The target is the sulfur carrier protein ThiS from Anaerolineae.

Target sequence: MSEESVTIILKDKSFPMHAGIPLHKALRILDLPANAHLALRDGQLITEDEMLRKGDRIELVAVISGG

Starting nanobody, numbered sequentially along the chain: EVQLLESGGGLVQAGDSLRLSCAASGRTGSIIAMGWFRQAPGKEREFVAAIETIFGNTYYADSVKGRFTISRDNAKNTVYLQMNSLKPEDTAIYYCAAARYVTRSGNTDPEDYQYWGQGTQVTVSS

Predicted structure:
Amino acid sequence: MSEESVTIILKDKSFPMHAGIPLHKALRILDLPANAHLALRDGQLITEDEMLRKGDRIELVAVISGG
Amino acid sequence: EVQLLESGGGLVQAGDSLRLSCAASGRTGSIIAMGWFRQAPGKEREFVAAIETIFGNTYYADSVKGRFTISRDNAKNTVYLQMNSLKPEDTAIYYCAAARYVTRSGNTDPEDYQYWGQGTQVTVSS
């Protein structure tokens, strides 16, 4: 990682992203449905309005529905 | 719904240079990496080079380091492979590939790429 990098993780898939944008914009660029996942940073829930910071590892956890 | 089209292959002499192009079309906005793989007759497809679309980091197989350069033109959704100092062992079909995500294997594993071109032949004669 040589720049302002963030890693977004969904299961075994990693999506590199630059820092300095809100999570919802990153998810849109990566074509990941925001309403299908919860986002964790260091094990704590964050909202889609959170700005991504250098070195962040954001874990996306699928929202399980009974449907 | 991403289509990749390679061009620029051909027959050249050892020591020559050649530039391959790969144009991406369709839903290209979510592509996070593009790369080149090659397959010689009787061999498995092998990694050549890759570039990340977000950060521009580049990766090369050891066999091509210092001779090949991958680059990208975001305006045209096109990646290039500049191949200098070509050798007969570089003879292969070269495939362009694109990825939406990376697994733990990184950018060098063909299983990390979800879209593939048809390939372009490069033949290097002595």
């Amino acid at each position: 990682m040589s720049e302002e990098s963030v890693t977004i993780i969904l299961k075994d898939k990693s999506f590199p992203m630059h820092a300095g944008i809100p999570l919802h914009k990153a998810l849109r660029i990566l074509d990941l449905p925001a309403n299908a996942h919860l986002a964790l940073r260091d094990g704590q829930l964050i909202t889609e309005d959170e700005m991504l910071r250098k070195g962040d590892r954001i874990e996306l956890v699928a929202v399980i529905s009974g449907g | 719904e991403v289509q990749l089209l390679e061009s620029g292959g051909g027959l050249v002499q050892a020591g020559d240079s050649l530039r391959l192009s790969c144009a991406a079309s369709g839903r290209t906005g979510s592509i996070i990496a593009m790369g080149w793989f090659r397959q010689a007759p009787g061999k498995e497809r092998e990694f050549v080079a890759a570039i990340e679309t977000i950060f521009g980091n580049t990766y090369y197989a050891d066999s091509v380091k210092g001779r090949f350069t991958i680059s990208r033109d975001n305006a045209k959704n096109t990646v290039y492979l500049q191949m200098n100092s070509l050798k007969p062992e570089d003879t292969a079909i070269y495939y362009c590939a694109a990825a939406r995500y990376v697994t733990r294997s990184g950018n060098t594993d063909p299983e990390d790429y979800q879209y593939w071109g048809q390939g372009t032949q490069v033949t290097v004669s002595s």

All structures and binding outcomes here are computed predictions, not measurements.

The first mutant carries p.Tyr101Trp and p.Val102Gln in the nanobody's CDR3. Tyr101 rests against target Lys13 and Phe15, while Val102 shares a backbone hydrogen bond with target Ser14. The mutant is predicted to bind better and becomes the working design. Both new residues keep these contacts. The larger indole may cover the target strand more fully, though either substitution could be responsible.

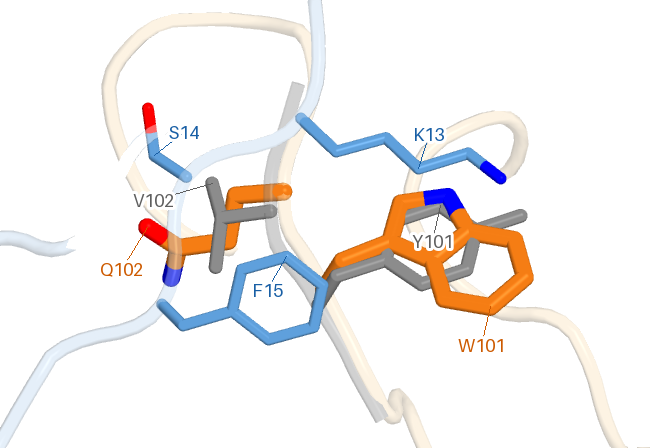
Substitutions p.Tyr101Trp and p.Val102Gln, with old side chains in gray, new ones in orange, and target Lys13, Ser14 and Phe15 in blue. These views use one predicted model apiece and draw its polar contacts as dashes; the text counts only contacts that most of the models share.

Next come p.Ile54Ser and p.Trp101Gln. Ile54, in CDR2, lies against target Met17 and His18, and Trp101 covers target Lys13 and Phe15. The calculation strongly disfavors the pair. No reliable pose emerges, but trading large nonpolar groups for smaller polar ones plausibly costs hydrophobic packing.

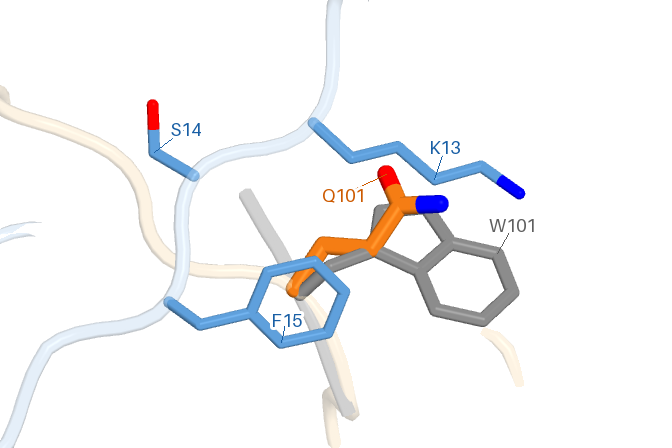
Substitution p.Trp101Gln, overlaid on the earlier pose, with target Lys13, Ser14 and Phe15.

Another mutant combines p.Ile54Glu, again beside target Met17 and His18, with p.Arg100Met in CDR3, where arginine hydrogen-bonds to the backbone of target Leu30 and Asp31. It is a far poorer predicted binder, and its placement is uncertain. A methionine side chain cannot donate hydrogen bonds, and glutamate is costly to bury, so either could be at fault.

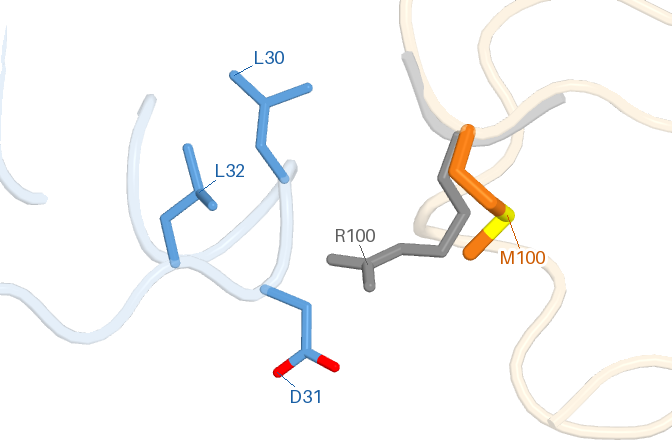
Substitution p.Arg100Met, overlaid on the earlier pose, with target Leu30, Asp31 and Leu32.

The pair p.Ser30Tyr and p.Thr103Ser alters a CDR1 serine that sits against target Leu30 and a CDR3 threonine that grazes target Asp12. This mutant underperforms badly in silico. Its pose is unreliable, but one possibility is that the serine's site has no room for a ring.

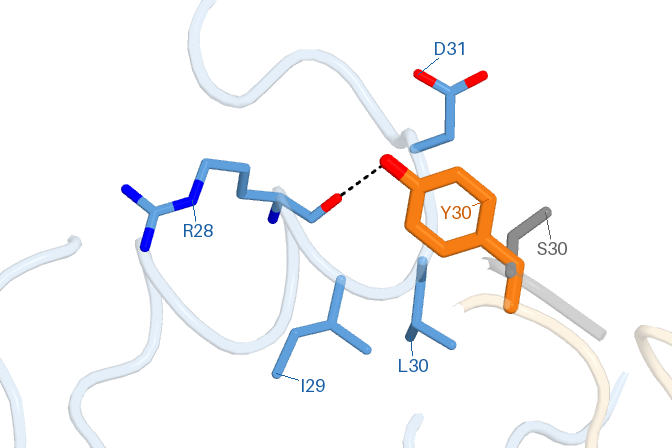
Substitution p.Ser30Tyr with target Ile29, Leu30 and Asp31.

The same serine beside target Leu30 changes in p.Ser30Trp, now with p.Gln102Glu at the backbone pairing with target Ser14. Predicted binding is much worse, and the model settles on no dependable complex. Bulk at binder position 30 is again a suspect, as is the new negative charge beside the target strand.

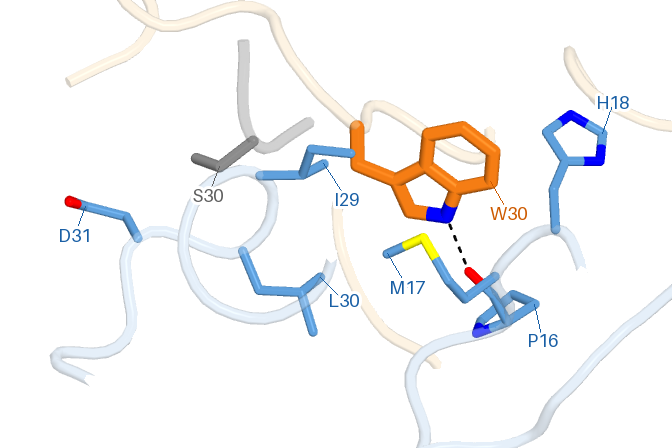
Substitution p.Ser30Trp with target Pro16 to His18 and Ile29 to Asp31.

In p.Ile32Ser with p.Phe55Lys, the outgoing CDR1 isoleucine touches target Pro16, and the CDR2 phenylalanine touches target Ser5 and His18. The combination is predicted to impair binding. Without a trustworthy pose, the loss of nonpolar surface is only a reasonable guess at the cause.

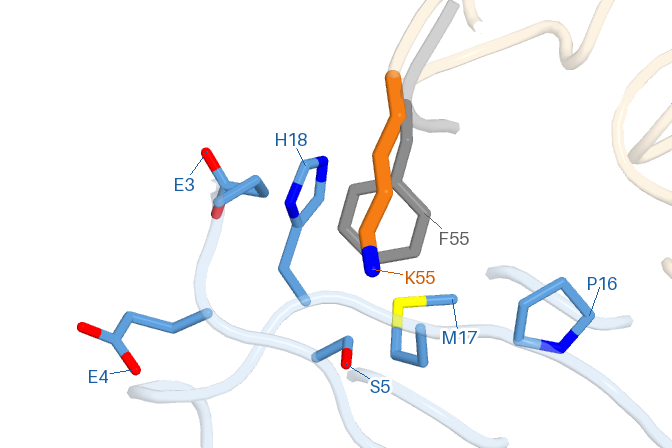
Substitution p.Phe55Lys, overlaid on the earlier pose, with target Ser5, Met17 and His18.

Substitution p.Gln102Glu returns with p.Thr103Ile. Gln102 pairs with the backbone of target Ser14, and Thr103 only brushes target Asp12. The mutant is heavily disfavored by the calculation and cannot be placed with confidence. Both mutants containing Glu102 fare poorly, which suggests that an acid is unwelcome there, although neither tests it alone.

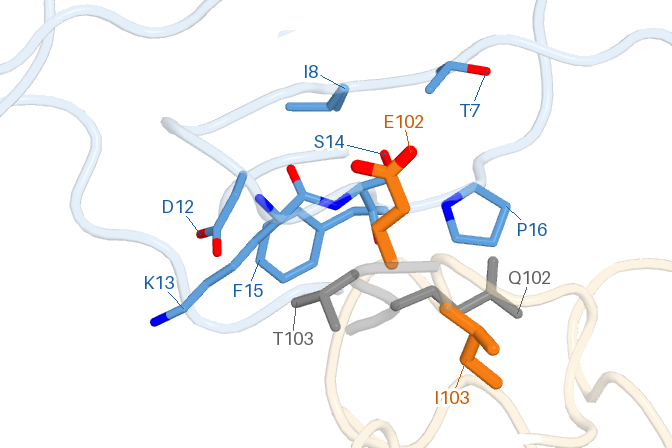
Substitutions p.Gln102Glu and p.Thr103Ile, overlaid on the earlier pose, with target Asp12 to Pro16.

With p.Phe55Leu and p.Arg100Ile, the residues replaced are the ring against target Ser5 and His18 and the arginine bonded to target Leu30 and Asp31. The result is a much poorer predicted binder with no well-defined pose. Isoleucine, like methionine, has no side-chain donors, so the loss of Arg100 is a likely contributor.

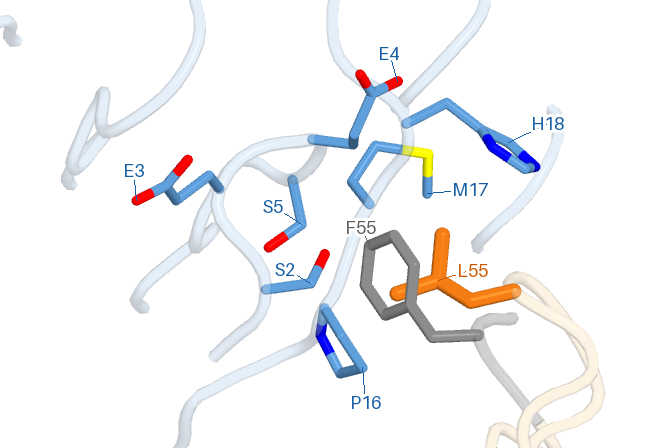
Substitution p.Phe55Leu with target Ser5, Pro16, Met17 and His18.

A triple mutant brings p.Arg27Ala, p.Gly29Pro and p.Gln102Ile. In CDR1, Arg27 forms a salt bridge with target Asp31 and Gly29 skims target Ile29, while in CDR3 Gln102 pairs with target Ser14. The mutant outperforms the working design in silico, and all three substitutions are kept.

Ala27 has no lasting contact, and Pro29 just reaches target Asp31. Ile102 retains the backbone bond, and binder Thr103 now leans on target Lys13. The β-branched isoleucine may favor an extended backbone, and proline may stiffen CDR1, perhaps outweighing the lost salt bridge.

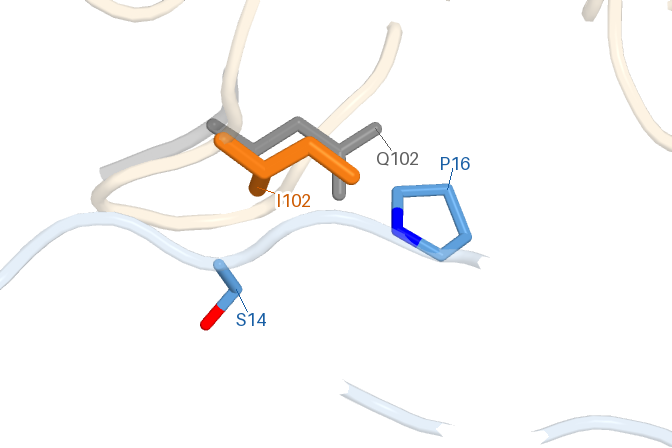
Substitution p.Gln102Ile with target Ser14 and Pro16.

The following mutant has p.Ser30Asn, p.Ile32Val and p.Thr103Asp. Ser30 meets target Leu30, Ile32 meets target Pro16, and Thr103 lies against target Asp12 and Lys13. It is predicted to bind far worse.

Asn30 touches target Leu30 and Asp31, Val32 still reaches target Pro16, and Asp103 keeps only a faint contact with target Asp12. Binder Ile102 and Arg104 even gain interactions, so the contacts do not readily explain the large drop. Repulsion between binder Asp103 and target Asp12 may play a part.

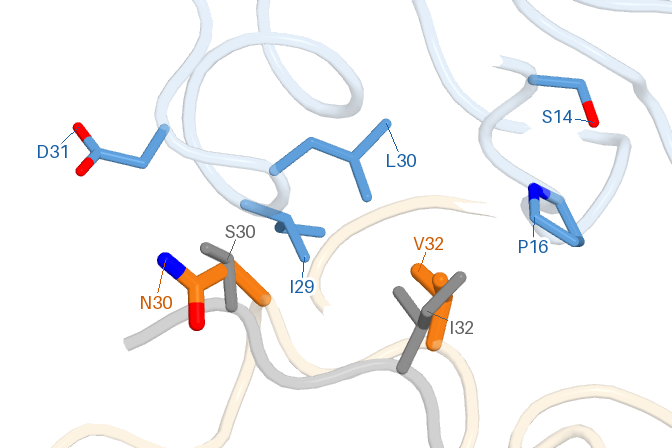
Substitutions p.Ser30Asn and p.Ile32Val with target Pro16, Leu30 and Asp31.

Now consider p.Ala33Val with p.Phe55Tyr. Ala33, in CDR1, makes no consistent contact, while Phe55 at this stage touches target Met1, Ser5, Met17 and His18. The calculation favors this mutant, which becomes the working design.

Tyr55 rests on target Ser5, Pro16 and Met17 and hydrogen-bonds to the backbone of target Val6 and Met17. Binder Ile32 gains target Leu30 and binder Ile102 gains target Pro16, while binder Thr103 loses target Lys13. The added hydroxyl probably helps anchor the ring. Val33 still has no regular partner on the target but could act through loop shape.

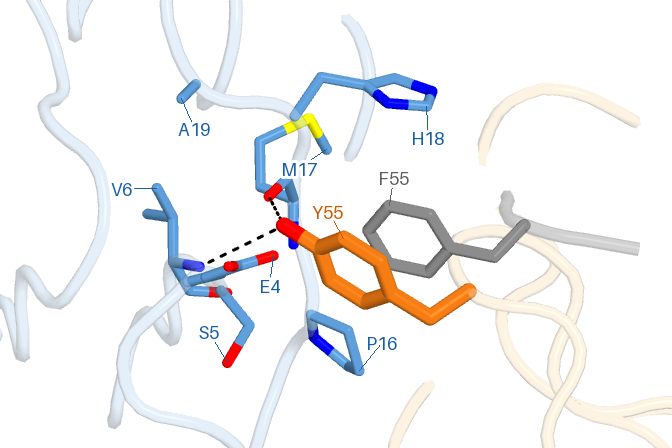
Substitution p.Phe55Tyr with target Ser5, Val6, Pro16 and Met17.

The pair p.Ser30Thr and p.Tyr55Ile changes the serine on target Leu30 and the tyrosine bonded to target Val6 and Met17. It underperforms in silico. Thr30 keeps the serine's contact and adds a hydrogen bond to the backbone of target Ile29. Ile55 still packs but lacks the tyrosine's hydrogen bonds, a likely cost. Among other shifts, binder Arg100 loses its bond to target Asp31.

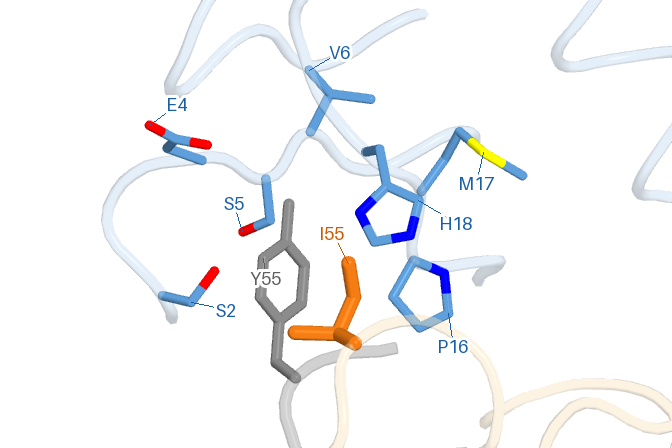
Substitution p.Tyr55Ile with target Ser5, Val6, Pro16 and Met17.

Aspartate enters twice in p.Pro29Asp and p.Tyr55Asp. Pro29 now lightly touches target Ile29, and Tyr55 engages target Ser5, Val6, Pro16 and Met17. This is a poorer predicted binder. Asp29 stays as peripheral as the proline, and Asp55 hydrogen-bonds to target Ser5, which apparently cannot replace the tyrosine's packing and its bonds to the target backbone.

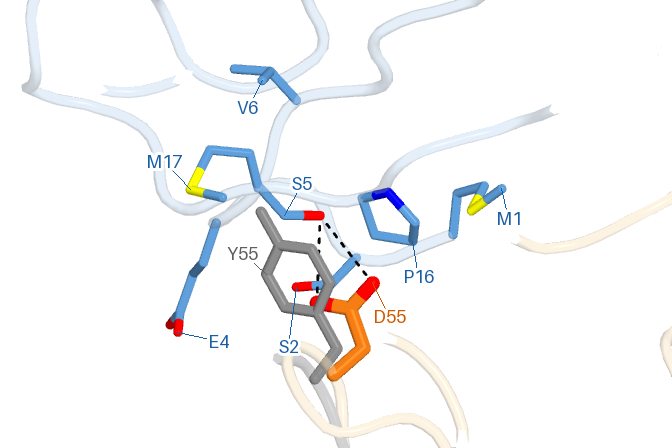
Substitution p.Tyr55Asp with target Ser5, Val6, Pro16 and Met17.

Substitutions p.Ser30Arg and p.Trp101Met replace the serine against target Leu30 and the indole over target Lys13 and Phe15. Together they are predicted to impair binding severely, leaving no credible pose. Crowding at binder position 30 and loss of the ring at 101 would both fit earlier mutants.

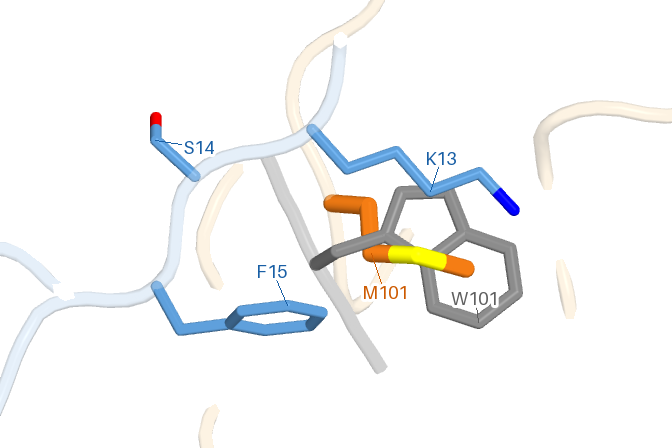
Substitution p.Trp101Met with target Lys13, Ser14 and Phe15.

In p.Arg100Val with p.Ile102Tyr, the outgoing arginine holds the backbone of target Leu30 and Asp31, and the isoleucine pairs with target Ser14 while touching target Pro16. The calculation disfavors the mutant by a wide margin, and its geometry is unresolved. The arginine's hydrogen bonds are probably missed again, and tyrosine may also fit poorly along the strand.

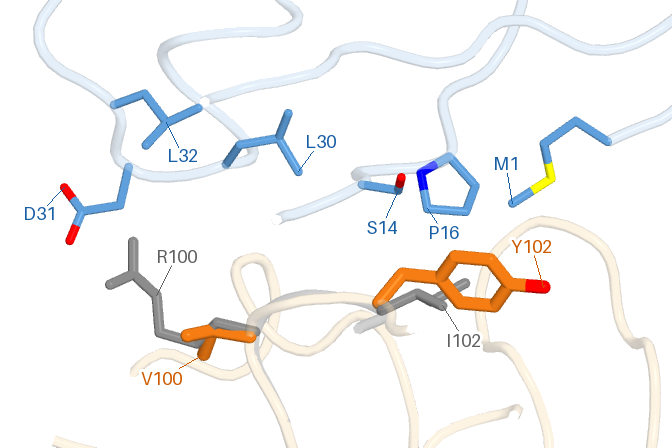
Substitutions p.Arg100Val and p.Ile102Tyr, overlaid on the earlier pose, with target Ser14, Pro16, Leu30 and Asp31.

Lysine enters twice in p.Ala27Lys and p.Arg104Lys. Ala27 has no stable contact, and Arg104, in CDR3, grazes target Asp12. The pair is predicted to improve binding and is kept. Lys27 lies against target Asp31 and restores a salt bridge there, Lys104 remains marginal, and binder Ile102 adds packing against target Ser14. The charge pair is the likeliest reason, though it is not tested separately.

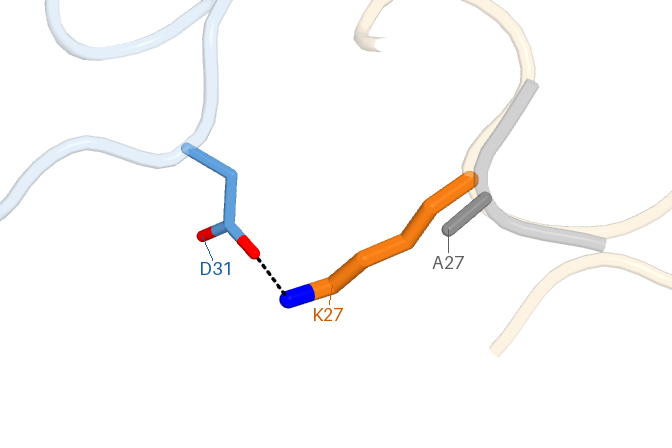
Substitution p.Ala27Lys with target Asp31.

This working design is the best overall and a far better predicted binder than the starting nanobody. It carries p.Arg27Lys, p.Gly29Pro, p.Ala33Val, p.Phe55Tyr, p.Tyr101Trp, p.Val102Ile and p.Arg104Lys, and its interface is modelled with confidence.

Final sequence: EVQLLESGGGLVQAGDSLRLSCAASGKTPSIIVMGWFRQAPGKEREFVAAIETIYGNTYYADSVKGRFTISRDNAKNTVYLQMNSLKPEDTAIYYCAAARWITKSGNTDPEDYQYWGQGTQVTVSS

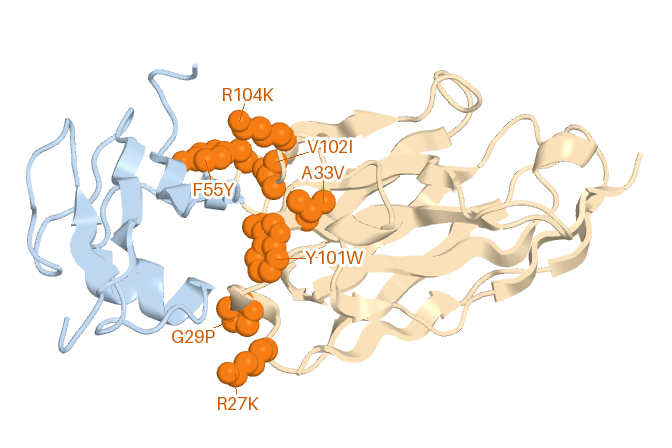
The final complex, with the target in pale blue, the binder in pale orange, and side chains that differ from the start as orange spheres.

The predictions favor a binder that engages both the target strand from Lys13 to Met17 and the helix end around target Leu30 and Asp31, combining nonpolar packing with hydrogen bonds to the target backbone. Because every mutant changes several residues, the preference at each position is an inference.

Along the strand, the favored binder has an aromatic residue at 101, with tryptophan in the best design, and a residue such as isoleucine at 102 that preserves backbone pairing with target Ser14. Isoleucines at 32 and 54 supply nonpolar contact around target Pro16, and tyrosine at 55 offers both a ring and hydrogen bonding. At the helix end, it has a small serine at 30 and an arginine at 100 to reach the target backbone. Lysine at 27 appears useful opposite target Asp31, though that salt bridge is dispensable.

The calculation disfavors mutants that enlarge binder Ser30, put a nonpolar residue in place of Arg100, remove the ring at 55 or 101, make 32 or 54 polar, or introduce an acid at 102 or 103.